Changes to a minibinder against methylated-DNA--protein-cysteine methyltransferase

The target was a bacterial methylated-DNA--protein-cysteine methyltransferase, with this sequence: MMKAYIQEISHEILNATVVGNDNVVYAVVIGDRKMPEWIYKKLKVVNGENKAAKQIMEYLEGLRKSFSVKPVYLIGTPFQIKVWEETLRIPYGSVISYKALAEKLGIPKGARAIGAALGKNPIPIIVPCHRVLRSDGKIGGFSAGIEVKKRLLSLEAESKD

The starting minibinder was: MTAEEARRQLREAEEAGLPPDIVMGAEALLSLAQGPAEDSTPEEDREFQEEILRKLREARRRAQ

Co-folded model of the target and the binder:
């Protein structure tokens, strides 16, 4: 069973629990949400600092625009992972629509399927599902709540240039 | 379709050993059944479902 460090971080934008080891991140759980059971079933979890948590804190402080840690998906269907991997390519300070993401994935009519997959993202922030909006410009949903999504978008807009 | 029906389509595709891209289509059907209706119309959802079901039927014929 692979070892991972679990670290809580606290910031005025959000609180989160980050699970990672060395250059790998396995999960980010925002707010007071229940830790998924798969974390404890698939990983030997030990309290301790991890690089992903440090990088997320730097990002929240406005000091980091890209992450060097690598997402490793211990859960997710091949379709979900394909969606998350394409989402990972959205640059800091940029947004795209669910429809545009569906087009990039070769399923132009599948925007709703994309939205559902994004809602299951195990590594929000690092895999930037908050950067995906509705084509009409409305914000859409976010697993940690719309207010957190707005704050992340505002942070990135303030630091873009 | 319902999430139960989509799960059945996925299970049957896996059991039949259909090509990975076709199985991924069945996974997308499940995602569609579970997703919010954000950024899509009922017509778009229906067209997506029909396209995926067409590909599944073709793959099953080729596997026979």
């Amino acid at each position: 069973m692979m070892k991972a460090y679990i670290q809580e971080i606290s910031h005025e934008i959000l609180n989160a629990t980050v699970v990672g080891n060395d250059n790998v991140v396995y999960a980010v759980v925002i707010g007071d949400r229940k830790m998924p059971e798969w974390i404890y079933k698939k990983l030997k979890v030990v309290n301790g600092e991890n690089k992903a948590a440090k990088q997320i804190m730097e990002y929240l402080e406005g000091l980091r625009k890209s992450f060097s840690v690598k997402p490793v998906y211990l859960i997710g269907t091949p379709f979900q992972i394909k969606v998350w991997e394409e989402t990972l390519r959205i640059p800091y300070g940029s947004v795209i629509s669910y429809k545009a993401l569906a087009e990039k994935l070769g399923i132009p009519k599948g925007a709703r399927a994309i939205g559902a997959a994004l809602g299951k993202n195990p590594i929000p922030i690092i895999v930037p599902c908050h950067r995906v909006l509705r084509s009409d410009g409305k914000i859409g949903g976010f697993s940690a709540g719309i207010e957190v999504k707005k704050r992340l978008l505002s942070l990135e807009a303030e630091s873009k240039d | 379709m319902t999430a139960e029906e989509a799960r059945r389509q996925l299970r049957e595709a896996e059991e039949a050993g259909l090509p990975p891209d076709i199985v991924m289509g069945a996974e997308a059907l499940l995602s569609l059944a579970q997703g919010p209706a954000e950024d899509s119309t009922p017509e778009e959802d229906r067209e997506f479902q029909e396209e995926i079901l067409r590909k599944l039927r073709e793959a099953r014929r080729r596997a026979q």

All structures and effects on binding were computed from models of the complex, and none was measured.

The first variant carried S31→F and L32→M in helix 2 and A37→P in the following loop. S31 had rested against target F79 and hydrogen-bonded to the backbone of target A113, while L32 lay against target R112 and A37 grazed it. Relative to the start, the set was predicted to be very detrimental to binding. The binder could no longer be placed reliably, perhaps because phenylalanine was too bulky for the serine's space. The start remained the working design.

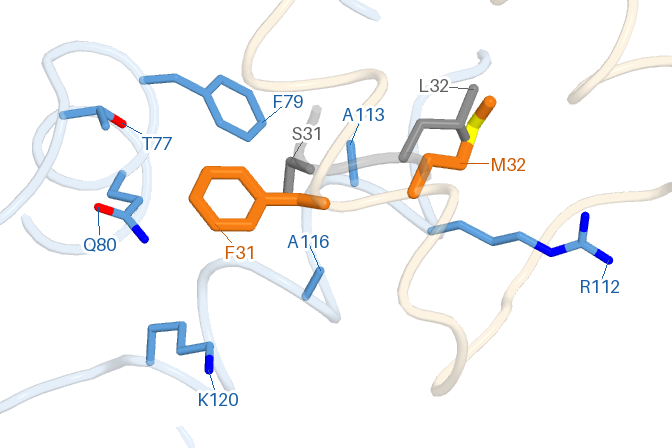
S31→F and L32→M near target F79, R112 and A113, with old side chains gray, new ones orange and target residues blue. Here and below, any dashes link polar atoms that lie close in one sampled model; the description keeps to bonds found in a majority of the models.

E27→Q and D45→Q neutralized two binder acids. E27, in helix 2, had touched target T77, P78 and F79, and D45, in helix 3, had formed a salt bridge with target R112. After these changes, the binder was predicted to bind much more loosely. Its position was uncertain, but losing the charge opposite the arginine was a plausible cause.

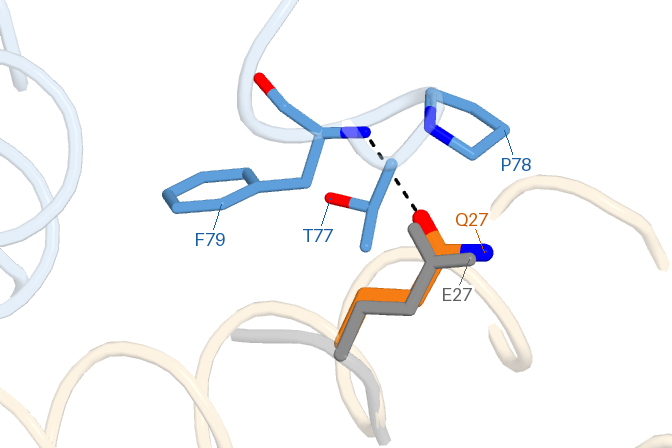
E27→Q beside target T77, P78 and F79.

The next variant combined A37→M, D45→S and F48→Y. Binder A37 and D45 had faced target R112, and F48, in helix 3, had lain against target I107, K109 and G110. With these in place, predicted binding fell sharply. No dependable complex emerged. Serine could not replace the salt bridge, and the tyrosine hydroxyl may have been hard to accommodate.

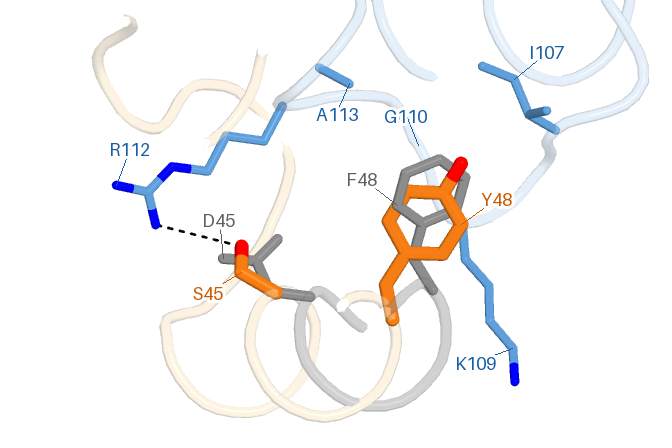
F48→Y and D45→S near target I107, K109, G110 and R112.

G35→D and A37→G altered the binder's loop, where the G35 backbone had hydrogen-bonded to target R112 and A37 had only brushed it. The expected effect was weaker binding, though the drop was smaller than in the preceding variants. The new contacts were unclear. Glycine permits unusual backbone angles, so moving it may have reshaped the turn.

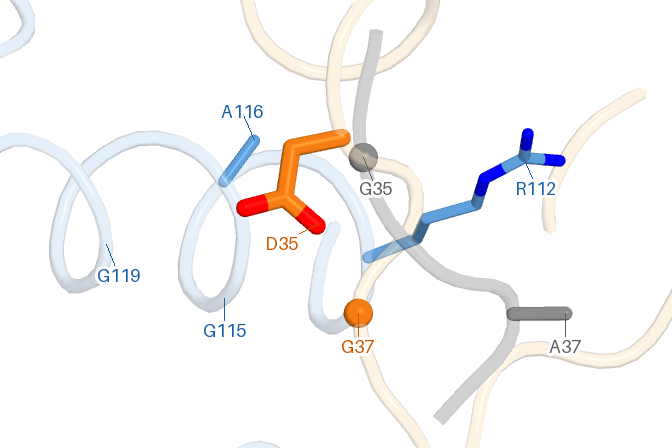
G35→D and A37→G, overlaid on the earlier design's pose, near target R112, G115 and A116.

S31→V came with D39→V and E47→D. Binder S31 had met target F79 and A113, loop residue D39 had hydrogen-bonded to target S135 and the K99 backbone, and E47, in helix 3, had paired with target K109. Compared with the working design, the combination was predicted to be highly detrimental. The binder found no settled position, possibly because valine's side chain could not make the aspartate's hydrogen bonds.

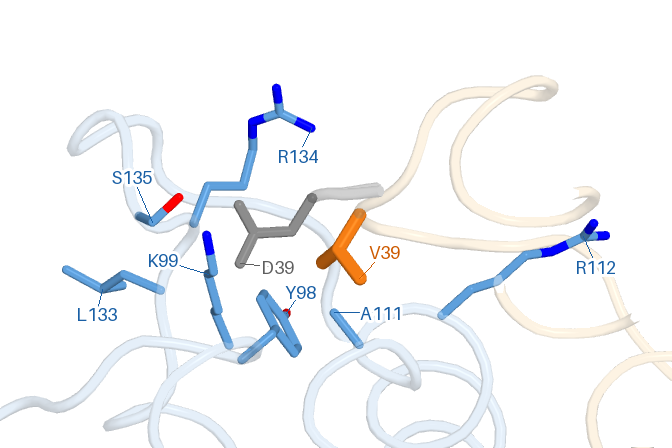
D39→V among target Y98, K99, R134 and S135.

Another variant joined L32→F and D39→W to E47→D. These replaced the leucine against target R112 and the aspartate among target Y98, K99, R134 and S135, and shortened the acid facing target K109. Afterwards, the binder was expected to hold far more loosely. The model left its placement in doubt. Tryptophan probably fitted poorly in a site that had held a small carboxylate.

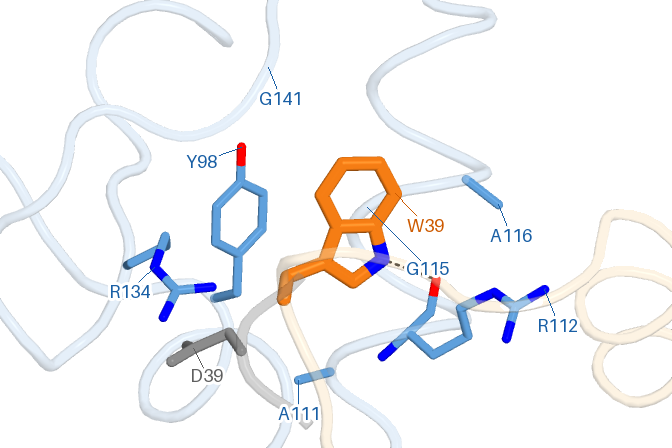
D39→W near target Y98, R112 and R134.

G35→R, A37→V and F48→Y enlarged two loop residues beside target R112 and added a hydroxyl to the ring against target I107 and G110. With them, computed binding dropped steeply. There was no trustworthy arrangement to inspect, though an arginine beside target R112 could have been repelled. F48→Y had now appeared in two weaker variants, but never alone.

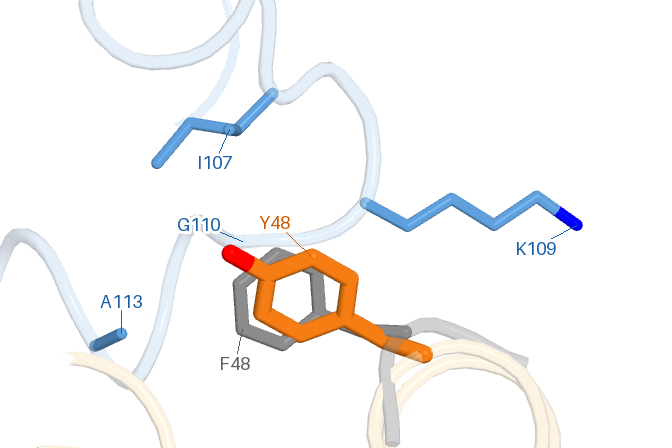
F48→Y beside target I107, K109, G110 and A113.

M24→I was paired with E38→A. In helix 2, M24 had leaned on target P78 and F79, and in the loop, E38 had hydrogen-bonded to target Y98 and the G141 backbone. The predicted effect was much weaker binding. The complex was poorly defined. Alanine lacks a hydrogen-bonding side chain, and branched isoleucine may have followed the surface less well than flexible methionine.

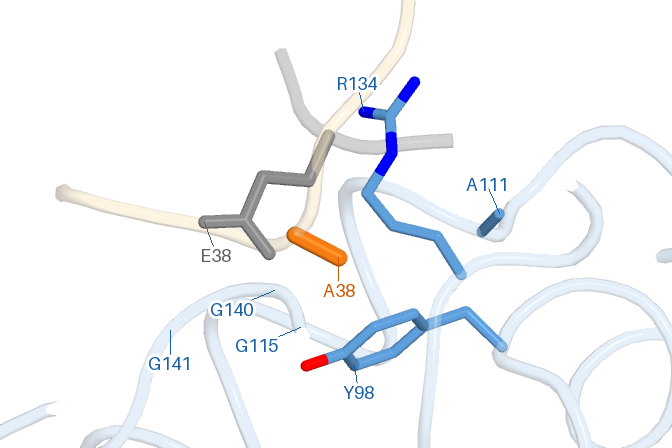
E38→A near target Y98, R134, G140 and G141.

S31→F and L32→M, at the contacts with target F79, A113 and R112, returned alongside A26→L, at a helix 2 position with no lasting target contact. This set was likely, by the prediction, very detrimental to binding. Again the binder could not be located with confidence. The repeat cast suspicion on the shared pair without separating its members.

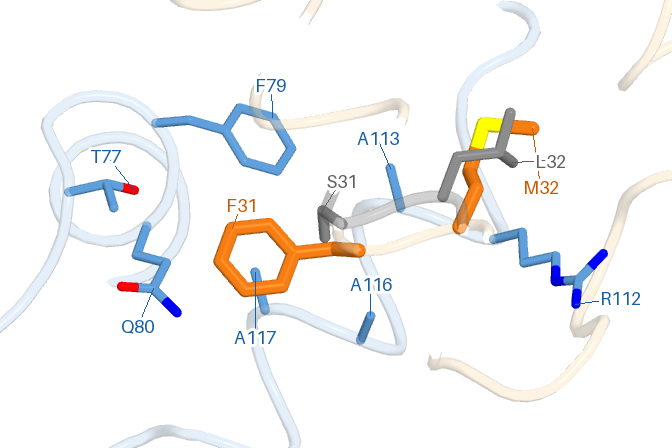
S31→F and L32→M near target F79, R112, A113 and A117.

E27→V, L32→Y and P36→G followed. Binder E27 had hydrogen-bonded to the backbone of target F79, and the backbones of L32 and P36 had bonded to target R112. After the changes, the modelled binder bound much more loosely. Its contacts could not be read reliably, but a bulky ring beside the arginine or a floppier loop might have contributed.

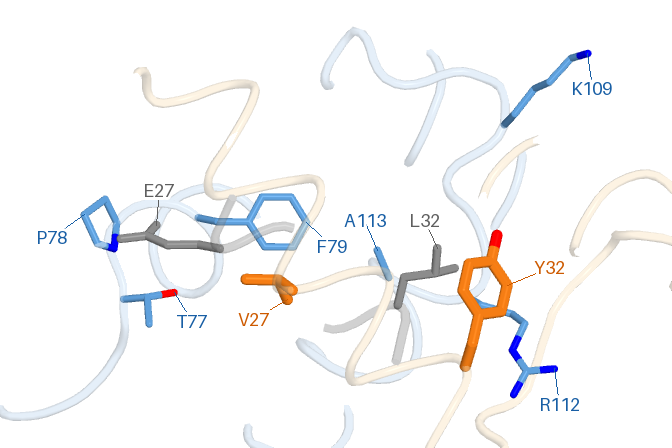
E27→V and L32→Y near target T77, P78, F79 and R112.

P36→L and D39→Q replaced the loop proline next to target R112 and the aspartate bonded to target K99 and S135. With both in place, predicted binding fell a long way. No clear binding mode remained. Glutamine is polar but longer and uncharged, so polarity alone may not have been enough at binder position 39.

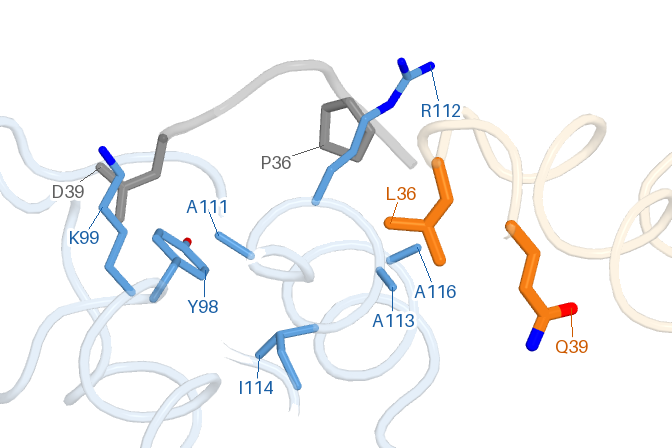
D39→Q and P36→L, overlaid on the earlier design's pose, near target Y98, K99 and R112.

Q34→M, at the end of helix 2, came with P36→V and D45→E. Q34 had skimmed target A116, while P36 and D45 had both engaged target R112. The computed effect was that binding became far weaker. The docking was unreliable. Since the charge was preserved, the acid's reach or the loop's shape may have mattered.

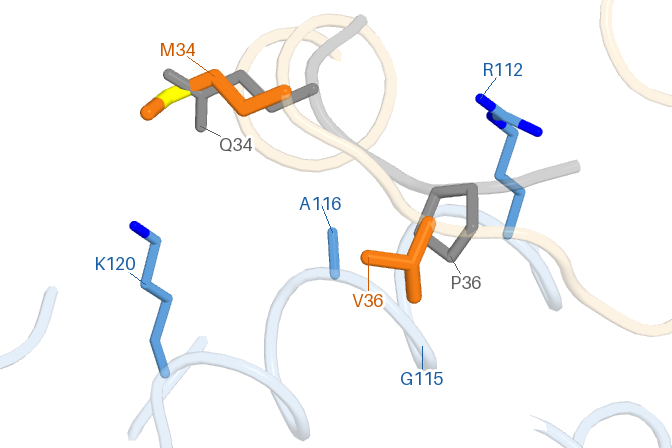
P36→V and Q34→M near target R112, A116 and K120.

A28→M and L32→E changed helix 2, where A28 had touched target F79 and L32 had lain along target R112. Relative to the working design, the pair was predicted to be highly beneficial. M28 reached target I107 as well as F79, and E32 kept the backbone bond and packing with target R112 while also touching A113. Elsewhere, binder S31 gained a hydrogen bond to the target A117 backbone, and binder E38 left target G140, settling against Y98 and forming a salt bridge with R134. Methionine probably filled hydrophobic space that alanine could not reach, and glutamate may have suited the basic surroundings, but their contributions were not separated. This variant became the working design.

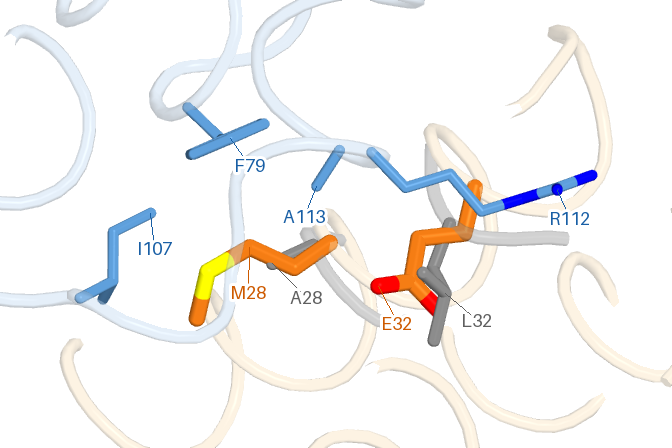
L32→E and A28→M beside target F79, I107, R112 and A113.

E14→Q, E27→A and S31→A were made on that background. E14, in helix 1, had no regular target contact, whereas E27 had hydrogen-bonded to the target backbone at F79, and S31 at A113 and A117. After these changes, the binder was predicted to bind far more loosely. With no credible placement, the contacts could not show which change was responsible.

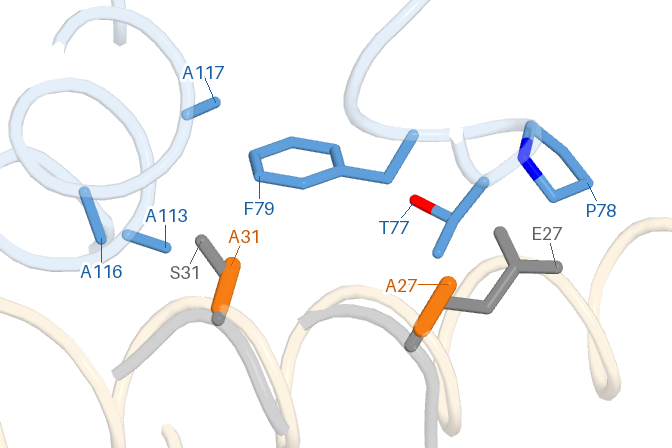
S31→A and E27→A near target T77, F79, A113 and A117.

E27→S shortened the binder residue against target T77, P78 and F79, while E44→K and E47→R reversed the helix 3 charges paired with target K99 and K109, respectively. With these in place, expected binding fell heavily. The bound geometry was uncertain, but positive side chains facing the target's lysines probably turned attraction into repulsion.

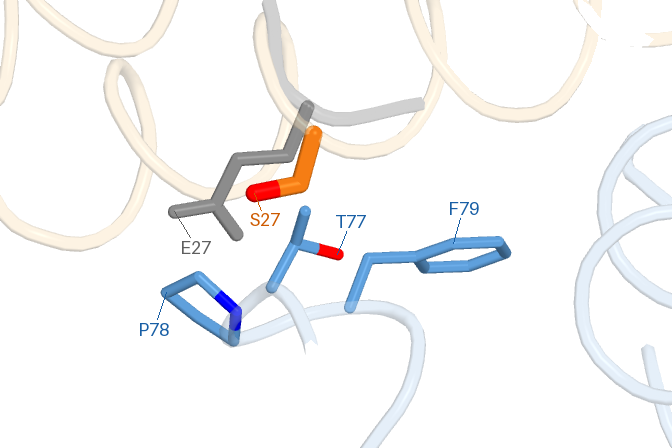
E27→S beside target T77, P78 and F79.

P20→E and G25→L, in helix 2, were combined with P36→S. Neither helix residue had consistently touched the target, and P36 by now only grazed target R112. The predicted effect was stronger binding. The new residues made no additional contacts. Binder E38 regained target G140 and exchanged its salt bridge with target R134 for a hydrogen bond from its own backbone, and binder S31 lost its bond to target A117. These shifts did not clearly explain the gain, though replacing proline and glycine may have steadied the helix. All three changes entered the working design.

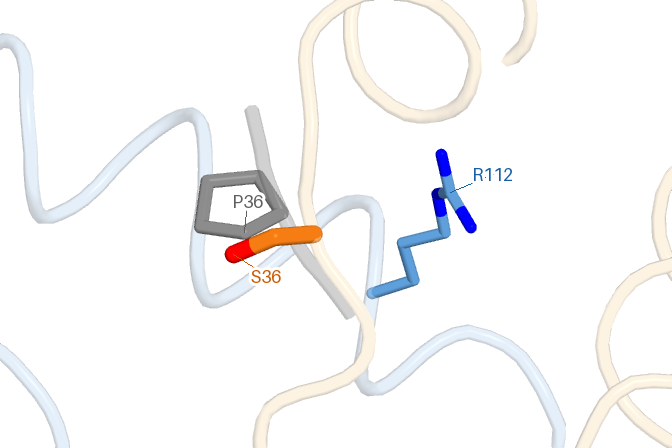
P36→S beside target R112.

Q34→R, S36→T and A37→K altered binder residues at the fringe of the interface. Q34 had lightly touched target A116 and K120, S36 target R112, and A37 target R112 and R134. Against the working design, the set was predicted to be strongly detrimental. The replacements also made only glancing contacts, but binder E38 lost its packing with target G140, as did binder D45 with target R112. Added positive charge near this basic surface may have unsettled the loop, and the changes were not kept.

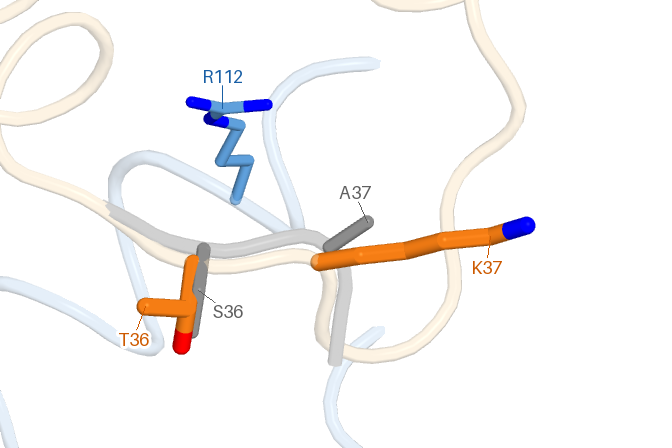
A37→K and S36→T beside target R112.

E32→Y and D45→A removed two binder acids that had lain against target R112, with D45 supplying a salt bridge. Afterwards, the binder was expected to bind much more loosely. It had no well-defined position on the target. Lost negative charge around the arginine was a reasonable explanation, perhaps compounded by the tyrosine's bulk.

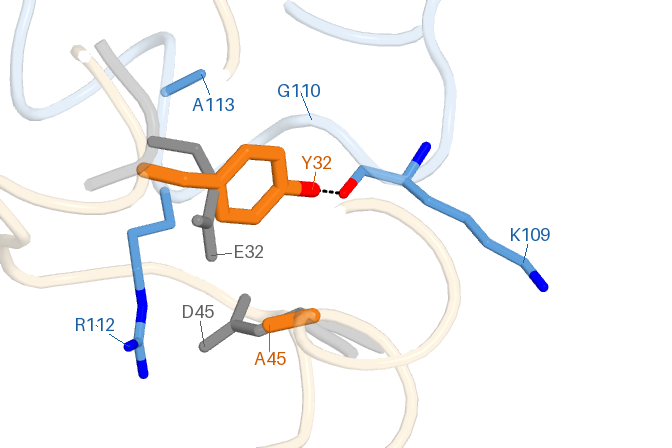
E32→Y and D45→A near target K109, R112 and A113.

E27→A and S31→A were tried again, now with R60→M in helix 3. E27 had contacted target T77, P78 and F79, S31 had contacted target F79 and A113, and R60 had no persistent partner on the target. With these in place, predicted binding rose, and the changes were kept. A27 touched only target T77, and A31 stayed against target F79 and A113, both without the former hydrogen bonds. Binder L10 and V23 newly met target T77 and P78, respectively, while binder E38 lost target G140. Smaller side chains may have let the helices settle closer. The same alanines had fared badly alongside E14→Q and before P20→E, G25→L and P36→S, so their effect apparently depended on the rest of the sequence, and a role for R60→M could not be excluded.

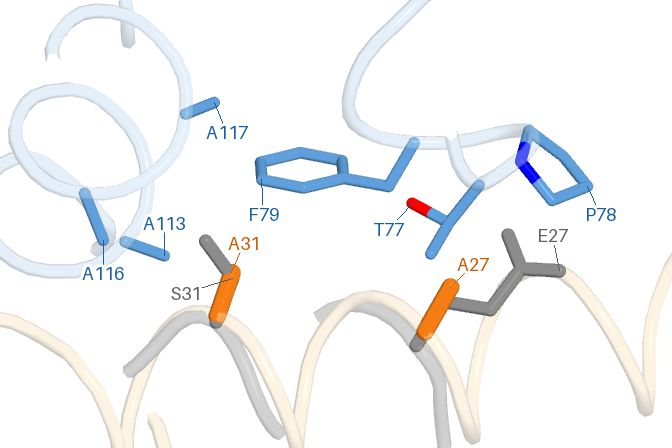
S31→A and E27→A near target T77, P78, F79 and A113.

That variant was the best overall, with a confidently modelled interface and much stronger predicted binding than the start. It carried P20→E, G25→L, E27→A, A28→M, S31→A, L32→E, P36→S and R60→M, giving this sequence: MTAEEARRQLREAEEAGLPEDIVMLAAMLLAEAQGSAEDSTPEEDREFQEEILRKLREAMRRAQ

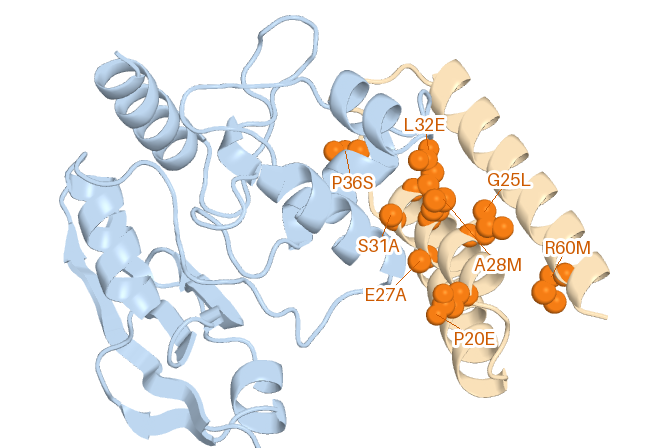
The whole final complex, with the target pale blue, the binder pale orange and side chains that differ from the start shown as orange spheres.

The predictions favored a binder with a nonpolar face over target T77, P78, F79, I107 and A113. That face used L10, V23 and M24, a long flexible side chain at 28, phenylalanine at 48 and, in the final background, small alanines at 27 and 31. Around target R112, they favored glutamate at binder position 32, glycine at 35 and aspartate at 45. Binder E38 and D39 held the loop against target Y98, K99, R134 and S135, and the acids at 44 and 47 paired with target K99 and K109. Helix-friendly residues at binder positions 20 and 25 may have helped indirectly. The predictions disfavored variants with bulky or branched residues at binder position 31, aromatic rings at 32, replacements for D39 or D45, or positive charge in the loop or at 44 and 47. Every variant held several changes, so these preferences were inferred from combinations.